Designing a minibinder against ATP synthase subunit delta

Our starting design was a 76-residue minibinder that lay across the largely helical surface of ATP synthase subunit delta from Bacillales.

The target sequence: MSSGVAKRYARALFEVAKERGLIEQIESELKDIVAAVESNQELGKILTHNQISIESKEQLLKDLFGAHVAAETLNFLSVLIDNGREHELGEIATAYVAMANEARGVADAVVTTAKPLGEEEVNELAAQFGKKVNKTLRVQTVVDPAILGGVVVRIGDRLYDGSIKRKLEQFAHQ

The starting binder: QLAFVSPAKLAAPIARAIEKKDGDIKKAKRMADAVLVDPSAFDEFFAWVDQHPAYEHEGSDNESDIRRRILYGRRQ

Structure prediction before any mutation:
């Protein structure tokens, strides 16, 4: 769940990205930056440390990412540092990705099965459920033997539970 | 794409800023050089940083201002 502050920053960045034709590029860059910050404890400490100057933090980000990201992305990181919102970076990236998905007509879906699916089966499910929600699905698969069989598909707030576990539960209540 | 974060890139700009404020060139250089050689030296580096006054932030969460700064940078 994103905070109102995080959504505001994400929306500002997304609108700039849309105006400049950089939505997907900036999405990829945000993901890379978040991964770098989350994987390096010292970088995280430095960015959130209020005894380290804004200038030092901004120079650090320029040195680390400046050659690898759009100027808009680097400017955005500077805005976060200037405003003391660097701790919101992860939630901001999540909100930005959601806005980018909506703009593409894409939805993230989690497909849960009792046994691993083949690539062709995943593609068929993605196409089938994509038609149901009128979106192109980006599918992540999860294996959970506890559902016994069948398929559970989650798309945003929607759940399509076609598991054998659910059918047995429904039969027991008939 | 962002595989490795160099200790030198992390420590050097911070040490330089503190050196400028504190005036202890030898200690700032020692702190920056130590983390370059041994990342565990970051504990002492942060203890040294903690001895200095906190910086304050100035800015607002105004969306139009944020968007302008993303487009054009800090300077107007």
């Amino acid at each position: 769940m994103s905070s109102g502050v995080a959504k505001r920053y994400a929306r500002a960045l997304f609108e700039v990205a849309k105006e400049r034709g950089l939505i997907e590029q900036i999405e990829s860059e945000l993901k890379d930056i978040v991964a770098a910050v989350e994987s390096n404890q010292e970088l995280g400490k430095i960015l959130t440390h209020n005894q380290i100057s804004i200038e030092s933090k901004e120079q650090l980000l320029k040195d680390l990412f400046g050659a690898h990201v759009a100027a808009e992305t680097l400017n955005f990181l500077s805005v976060l540092i200037d405003n003391g919102r660097e701790h919101e970076l992860g939630e901001i990236a999540t909100a930005y990705v959601a806005m980018a998905n909506e703009a593409r007509g894409v939805a993230d879906a989690v497909v849960t099965t009792a046994k691993p699916l083949g690539e062709e089966e995943v593609n068929e499910l993605a196409a089938q459920f994509g038609k149901k929600v009128n979106k192109t699905l980006r599918v992540q698969t999860v294996v959970d033997p506890a559902i016994l069989g069948g398929v559970v598909v989650r798309i945003g707030d929607r759940l399509y539970d076609g598991s054998i576990k659910r059918k047995l539960e429904q039969f027991a209540h008939q | 794409q962002l595989a490795f974060v160099s200790p030198a890139k992390l420590a050097a700009p911070i040490a330089r800023a503190i050196e400028k404020k504190d005036g202890d060139i030898k200690k700032a250089k020692r702190m920056a050089d130590a983390v370059l050689v041994d990342p565990s030296a970051f504990d002492e580096f942060f203890a040294w940083v903690d001895q200095h006054p906190a910086y304050e932030h100035e800015g607002s969460d105004n969306e139009s201002d944020i968007r302008r700064r993303i487009l054009y940078g800090r300077r107007q």

Binder helices 1 and 3 gathered hydrophobic side chains around target I46 and I52. A loop followed target N50 to S53, and helix 4 settled against target Y9, A12, V16 and V79, with salt bridges at its edges. Every structure and binding change here was computed, and none was observed in an experiment. Each variant was built on the best design so far, which I'll call the reference.

We began with P13V and K20E, and against the starting design the prediction was far better. Binder P13 had only grazed the target, whereas valine rested on target I46 and L60. K20 had lacked a stable partner, whereas glutamate hydrogen-bonded to target S53 and S56. Hydrophobic burial, the new bonds and removing a proline from a helix could all have helped. Both changes were kept.

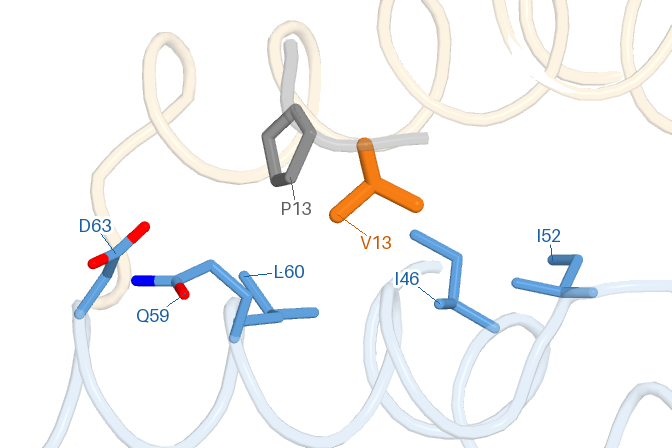
P13V is shown with the old side chain in gray, the new in orange, and target I46, I52, Q59, L60 and D63 in blue. The close-ups each come from a single predicted structure, whose polar contacts are dashed; the discussion ignores those that don't recur across predictions.

For F42M with G59K, the modeled complex suggested looser binding than the reference. Methionine kept phenylalanine's contact with target E42 and also reached I46. In the binder loop, however, a barely engaged glycine became a lysine near target R85, where like charges may have repelled. The pair was dropped.

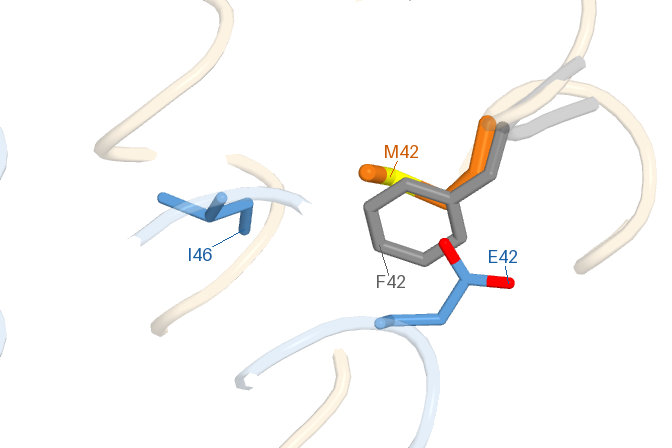
F42M is shown with target E42 and I46.

With F42I and I66A on the binder, predicted binding went sharply down. Position 42 still met target E42. In helix 4, I66 had touched target Y9, A12 and V79, but alanine reached only Y9, plausibly leaving a hydrophobic hollow unfilled. The reference stood.

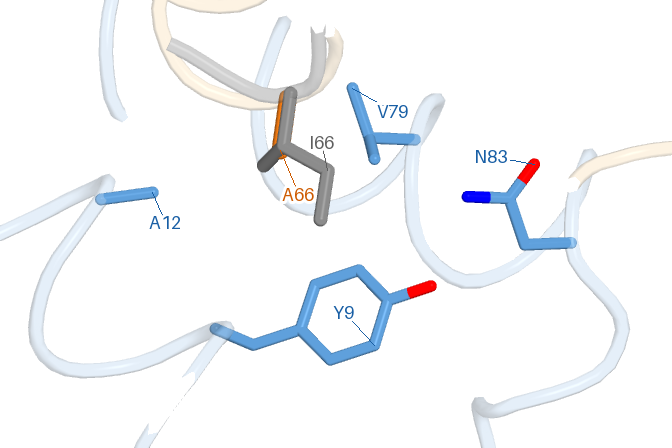
I66A is shown with target Y9, A12, V79 and N83.

E20T with F46K appeared highly detrimental to computed binding and was set aside. This binder could not be placed reliably, so we can reason only from the old contacts. Threonine may have been too short to reach target S53 and S56, and charged lysine a poor substitute for a ring lying against target K45, I46 and H49.

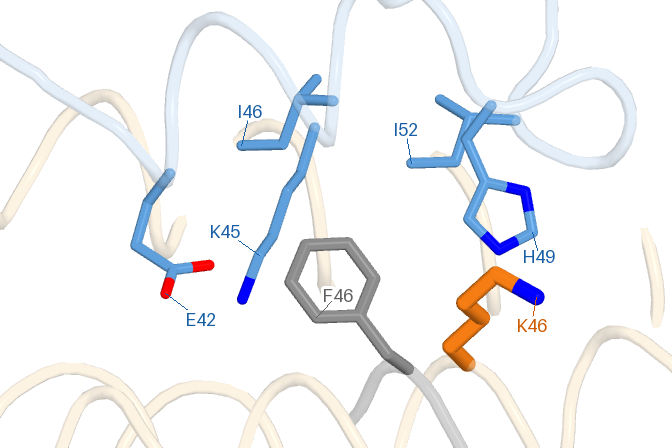
F46K is shown with target E42, K45, I46, H49 and I52.

Next came V49L and Y55F, predicted to be worse than the reference and not kept. Leucine added target I52 to valine's contacts with H49 and Q51. Phenylalanine, lacking only tyrosine's hydroxyl, preserved the backbone hydrogen bond to target N50 and the packing along Q51 to S53. These contacts did not explain the decline.

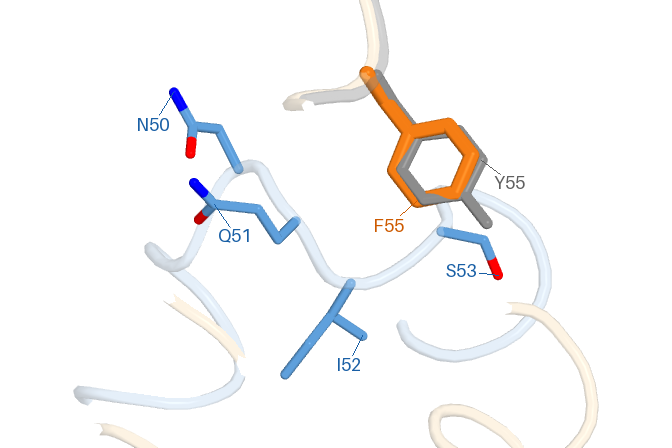
Y55F is shown with target N50, Q51, I52 and S53.

For L10Y with F46S, modeling suggested much looser binding, and no trustworthy arrangement emerged. Binder L10 had nestled against target L43 and L60, where tyrosine may have been too bulky. Small, polar serine could hardly have covered target K45, I46 and H49 as F46 had. Neither change was retained.

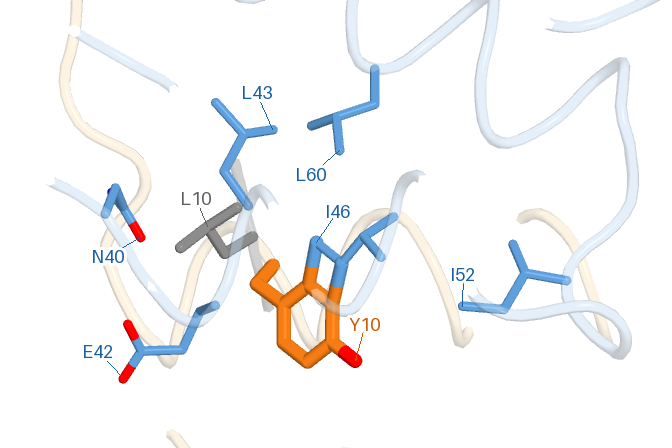
L10Y is shown with target N40, E42, L43, I46, I52 and L60.

With H57Y and R69H, predicted binding went down, and the reference stayed. In the binder loop, tyrosine kept histidine's contacts with target N83 and G84, traded D82 for I54, and hydrogen-bonded to target K57. Binder H69 still touched target V79 but lost arginine's salt bridge to D82 and hydrogen bond to N83. Losing that long, charged side chain may have outweighed the gains.

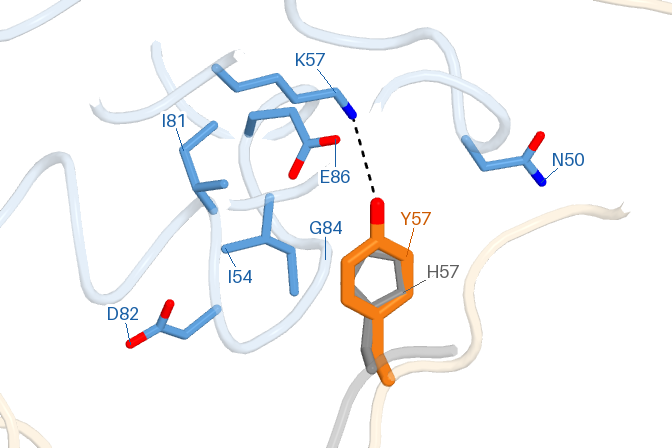
H57Y is shown with target N50, I54, K57, I81, D82, G84 and E86.

K9Y with D61E appeared beneficial to modeled binding, and both entered the reference. Binder Y9 lay against target D63 and L64 as lysine had, though without its hydrogen bond to the D63 backbone. Binder E61 preserved aspartate's hydrogen bond to target Y9 and salt bridge to R85, lost a backbone bond to R8, and reached N83. Either the broad ring or the longer acid might have fitted better.

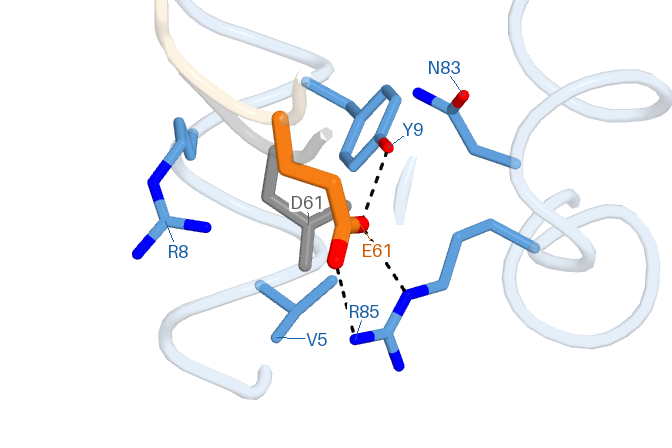
D61E is shown with target V5, R8, Y9, N83 and R85.

F45L with E63N came out far worse than the reference in the prediction and was discarded. Binder F45 had leaned on target I52, while leucine found no lasting contact. Neutral N63 hydrogen-bonded to target E15, giving up glutamate's salt bridge to R11 and its packing along R8, R11 and A12. Either loss could have mattered.

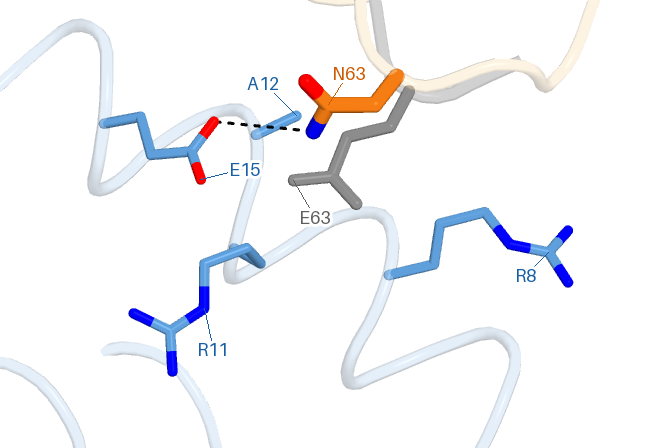
E63N is shown with target R8, R11, A12 and E15.

For Y55D with E63P, the modeled complex suggested much weaker binding. Neither new residue engaged the target consistently, so tyrosine's hold along target N50 to S53 vanished along with the salt bridge to target R11. Proline may also have disturbed helix 4. The reference was unchanged.

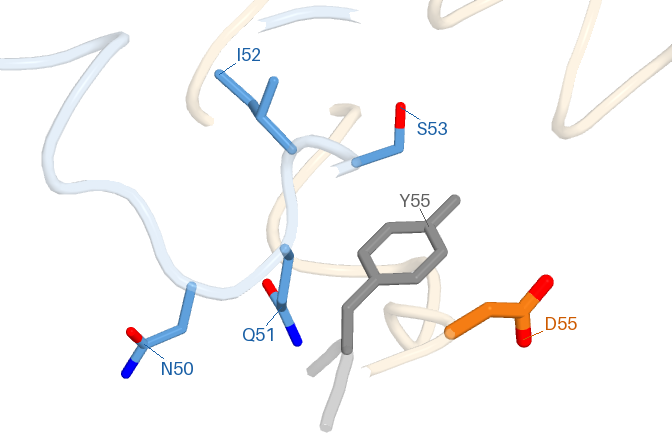
Y55D is shown with target N50, Q51, I52 and S53.

With Y9P and V13F on the binder, predicted binding stayed about level. Proline kept target L64 but lost D63, while phenylalanine added target I52 and S56 to valine's I46 and L60. Nearby, binder L10 lost target L43 and I46. Gains and losses along helix 1 perhaps canceled, and the pair was not adopted.

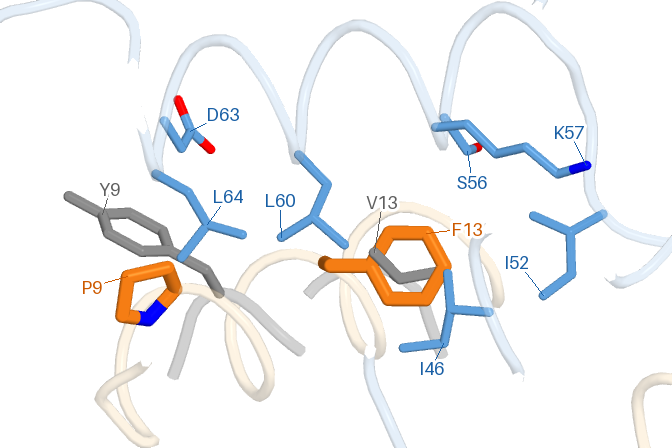
V13F and Y9P are shown with target I46, I52, S56, K57, L60, D63 and L64.

Y55D with E61D appeared strongly detrimental to computed binding and was rejected. Back as aspartate, binder position 61 lost target N83 but still bonded to target Y9 and R85. D55 merely brushed the stretch that tyrosine had covered. Both variants containing Y55D fell steeply, which suggested that the ring mattered, although that change was never tested alone.

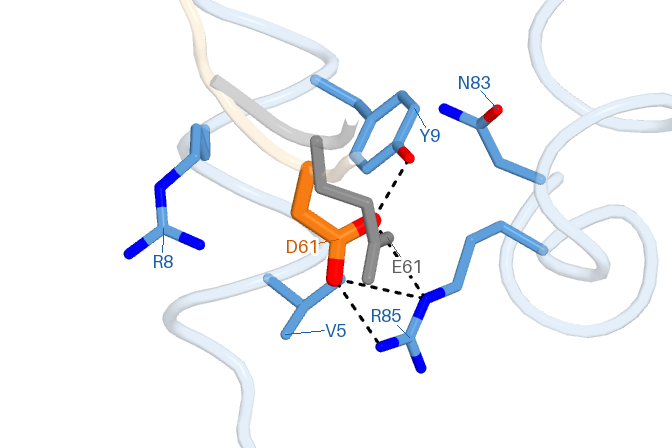
E61D is shown with target V5, R8, Y9, N83 and R85.

Y9E with F42Y was predicted to be worse than the reference, which stayed in place. Both positions kept their target partners, D63 and L64 for position 9 and E42 for position 42. An acid beside target D63 may have been unfavorable, though the added hydroxyl at position 42 could also have contributed.

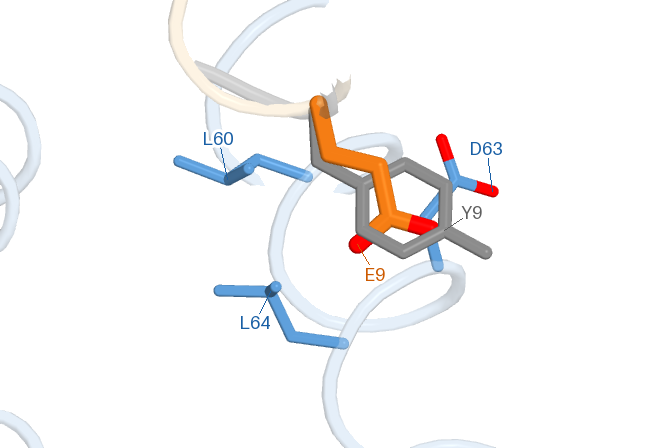
Y9E is shown with target L60, D63 and L64.

For K21R with H52F, the modeled complex suggested tighter binding, and both were carried forward. Arginine in helix 1 hydrogen-bonded to the backbone of target Q51, just as lysine had. Phenylalanine in the loop only skimmed Q51, like histidine before it. The contacts left this gain unexplained.

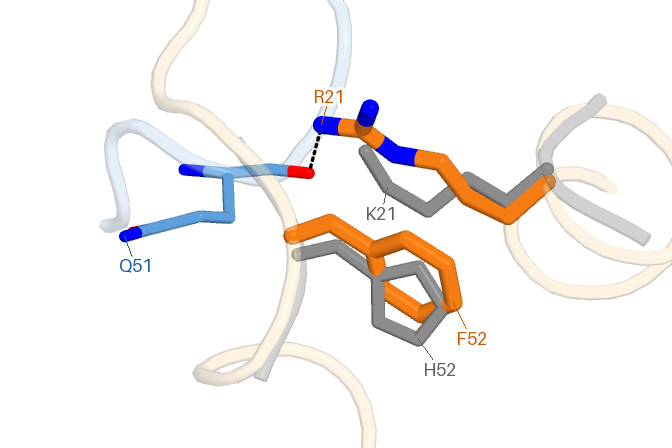
K21R and H52F are shown with target Q51.

With L2P and A17V, predicted binding went down, so neither was kept. Valine in helix 1 reached target I52, where alanine had made no stable contact. But proline surrendered leucine's contacts with target D32, F65 and H68, and binder L10 came away from target L43, I46 and L60. The binder's amino-terminal region seemed to have lost some of its grip.

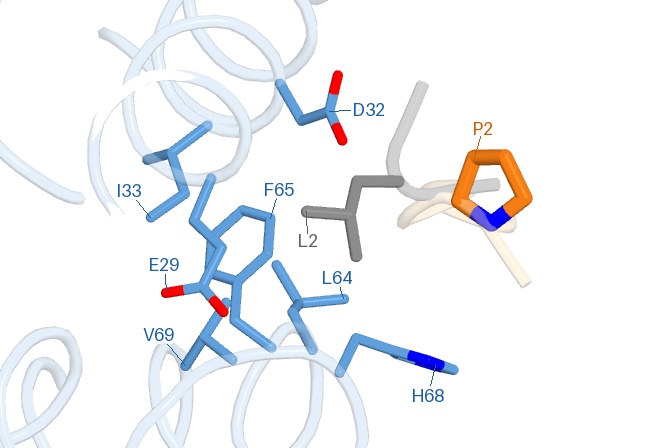
L2P is shown with target E29, D32, I33, L64, F65, H68 and V69.

The best design overall therefore carried K9Y, P13V, K20E, K21R, H52F and D61E. Its interface was modeled with confidence, and it was predicted to bind far better than the start.

Its sequence: QLAFVSPAYLAAVIARAIEERDGDIKKAKRMADAVLVDPSAFDEFFAWVDQFPAYEHEGSENESDIRRRILYGRRQ

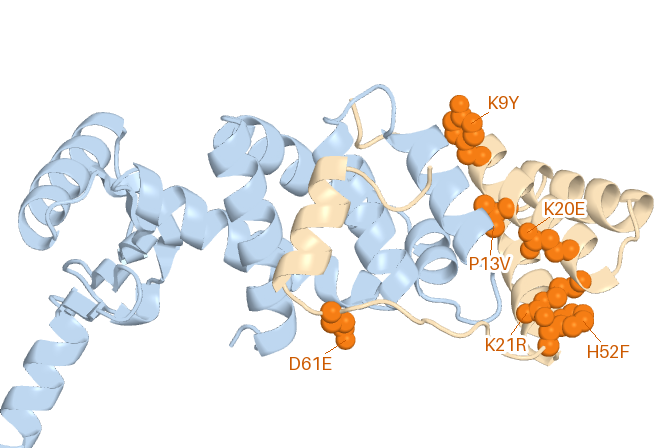
The whole final complex is shown with the target in pale blue, the binder in pale orange, and side chains that differ from the start as orange spheres.

So what did this target want? Because changes came in pairs, the lessons for single positions are inferences. The predictions favored hydrophobic binder residues at 10, 13, 45 and 46, covering target L43, I46, I52 and L60, with leucine at 2 against target F65. They favored binder Y55 along target N50 to S53, and tyrosine at 9 beside target L64. In helix 4, binder I66 and the unvaried I70 supplied nonpolar bulk around target A12.

Around those patches, the predictions favored long polar side chains with matching partners: binder E20 for target S53 and S56, E61 for target Y9 and R85, E63 for target R11, and R69 for target D82. Binder R21 and F52 were favored together, for no evident reason. The things to avoid were shrinking the hydrophobic anchors or making them polar, giving up salt bridges, and placing like charges beside target R85 or D63.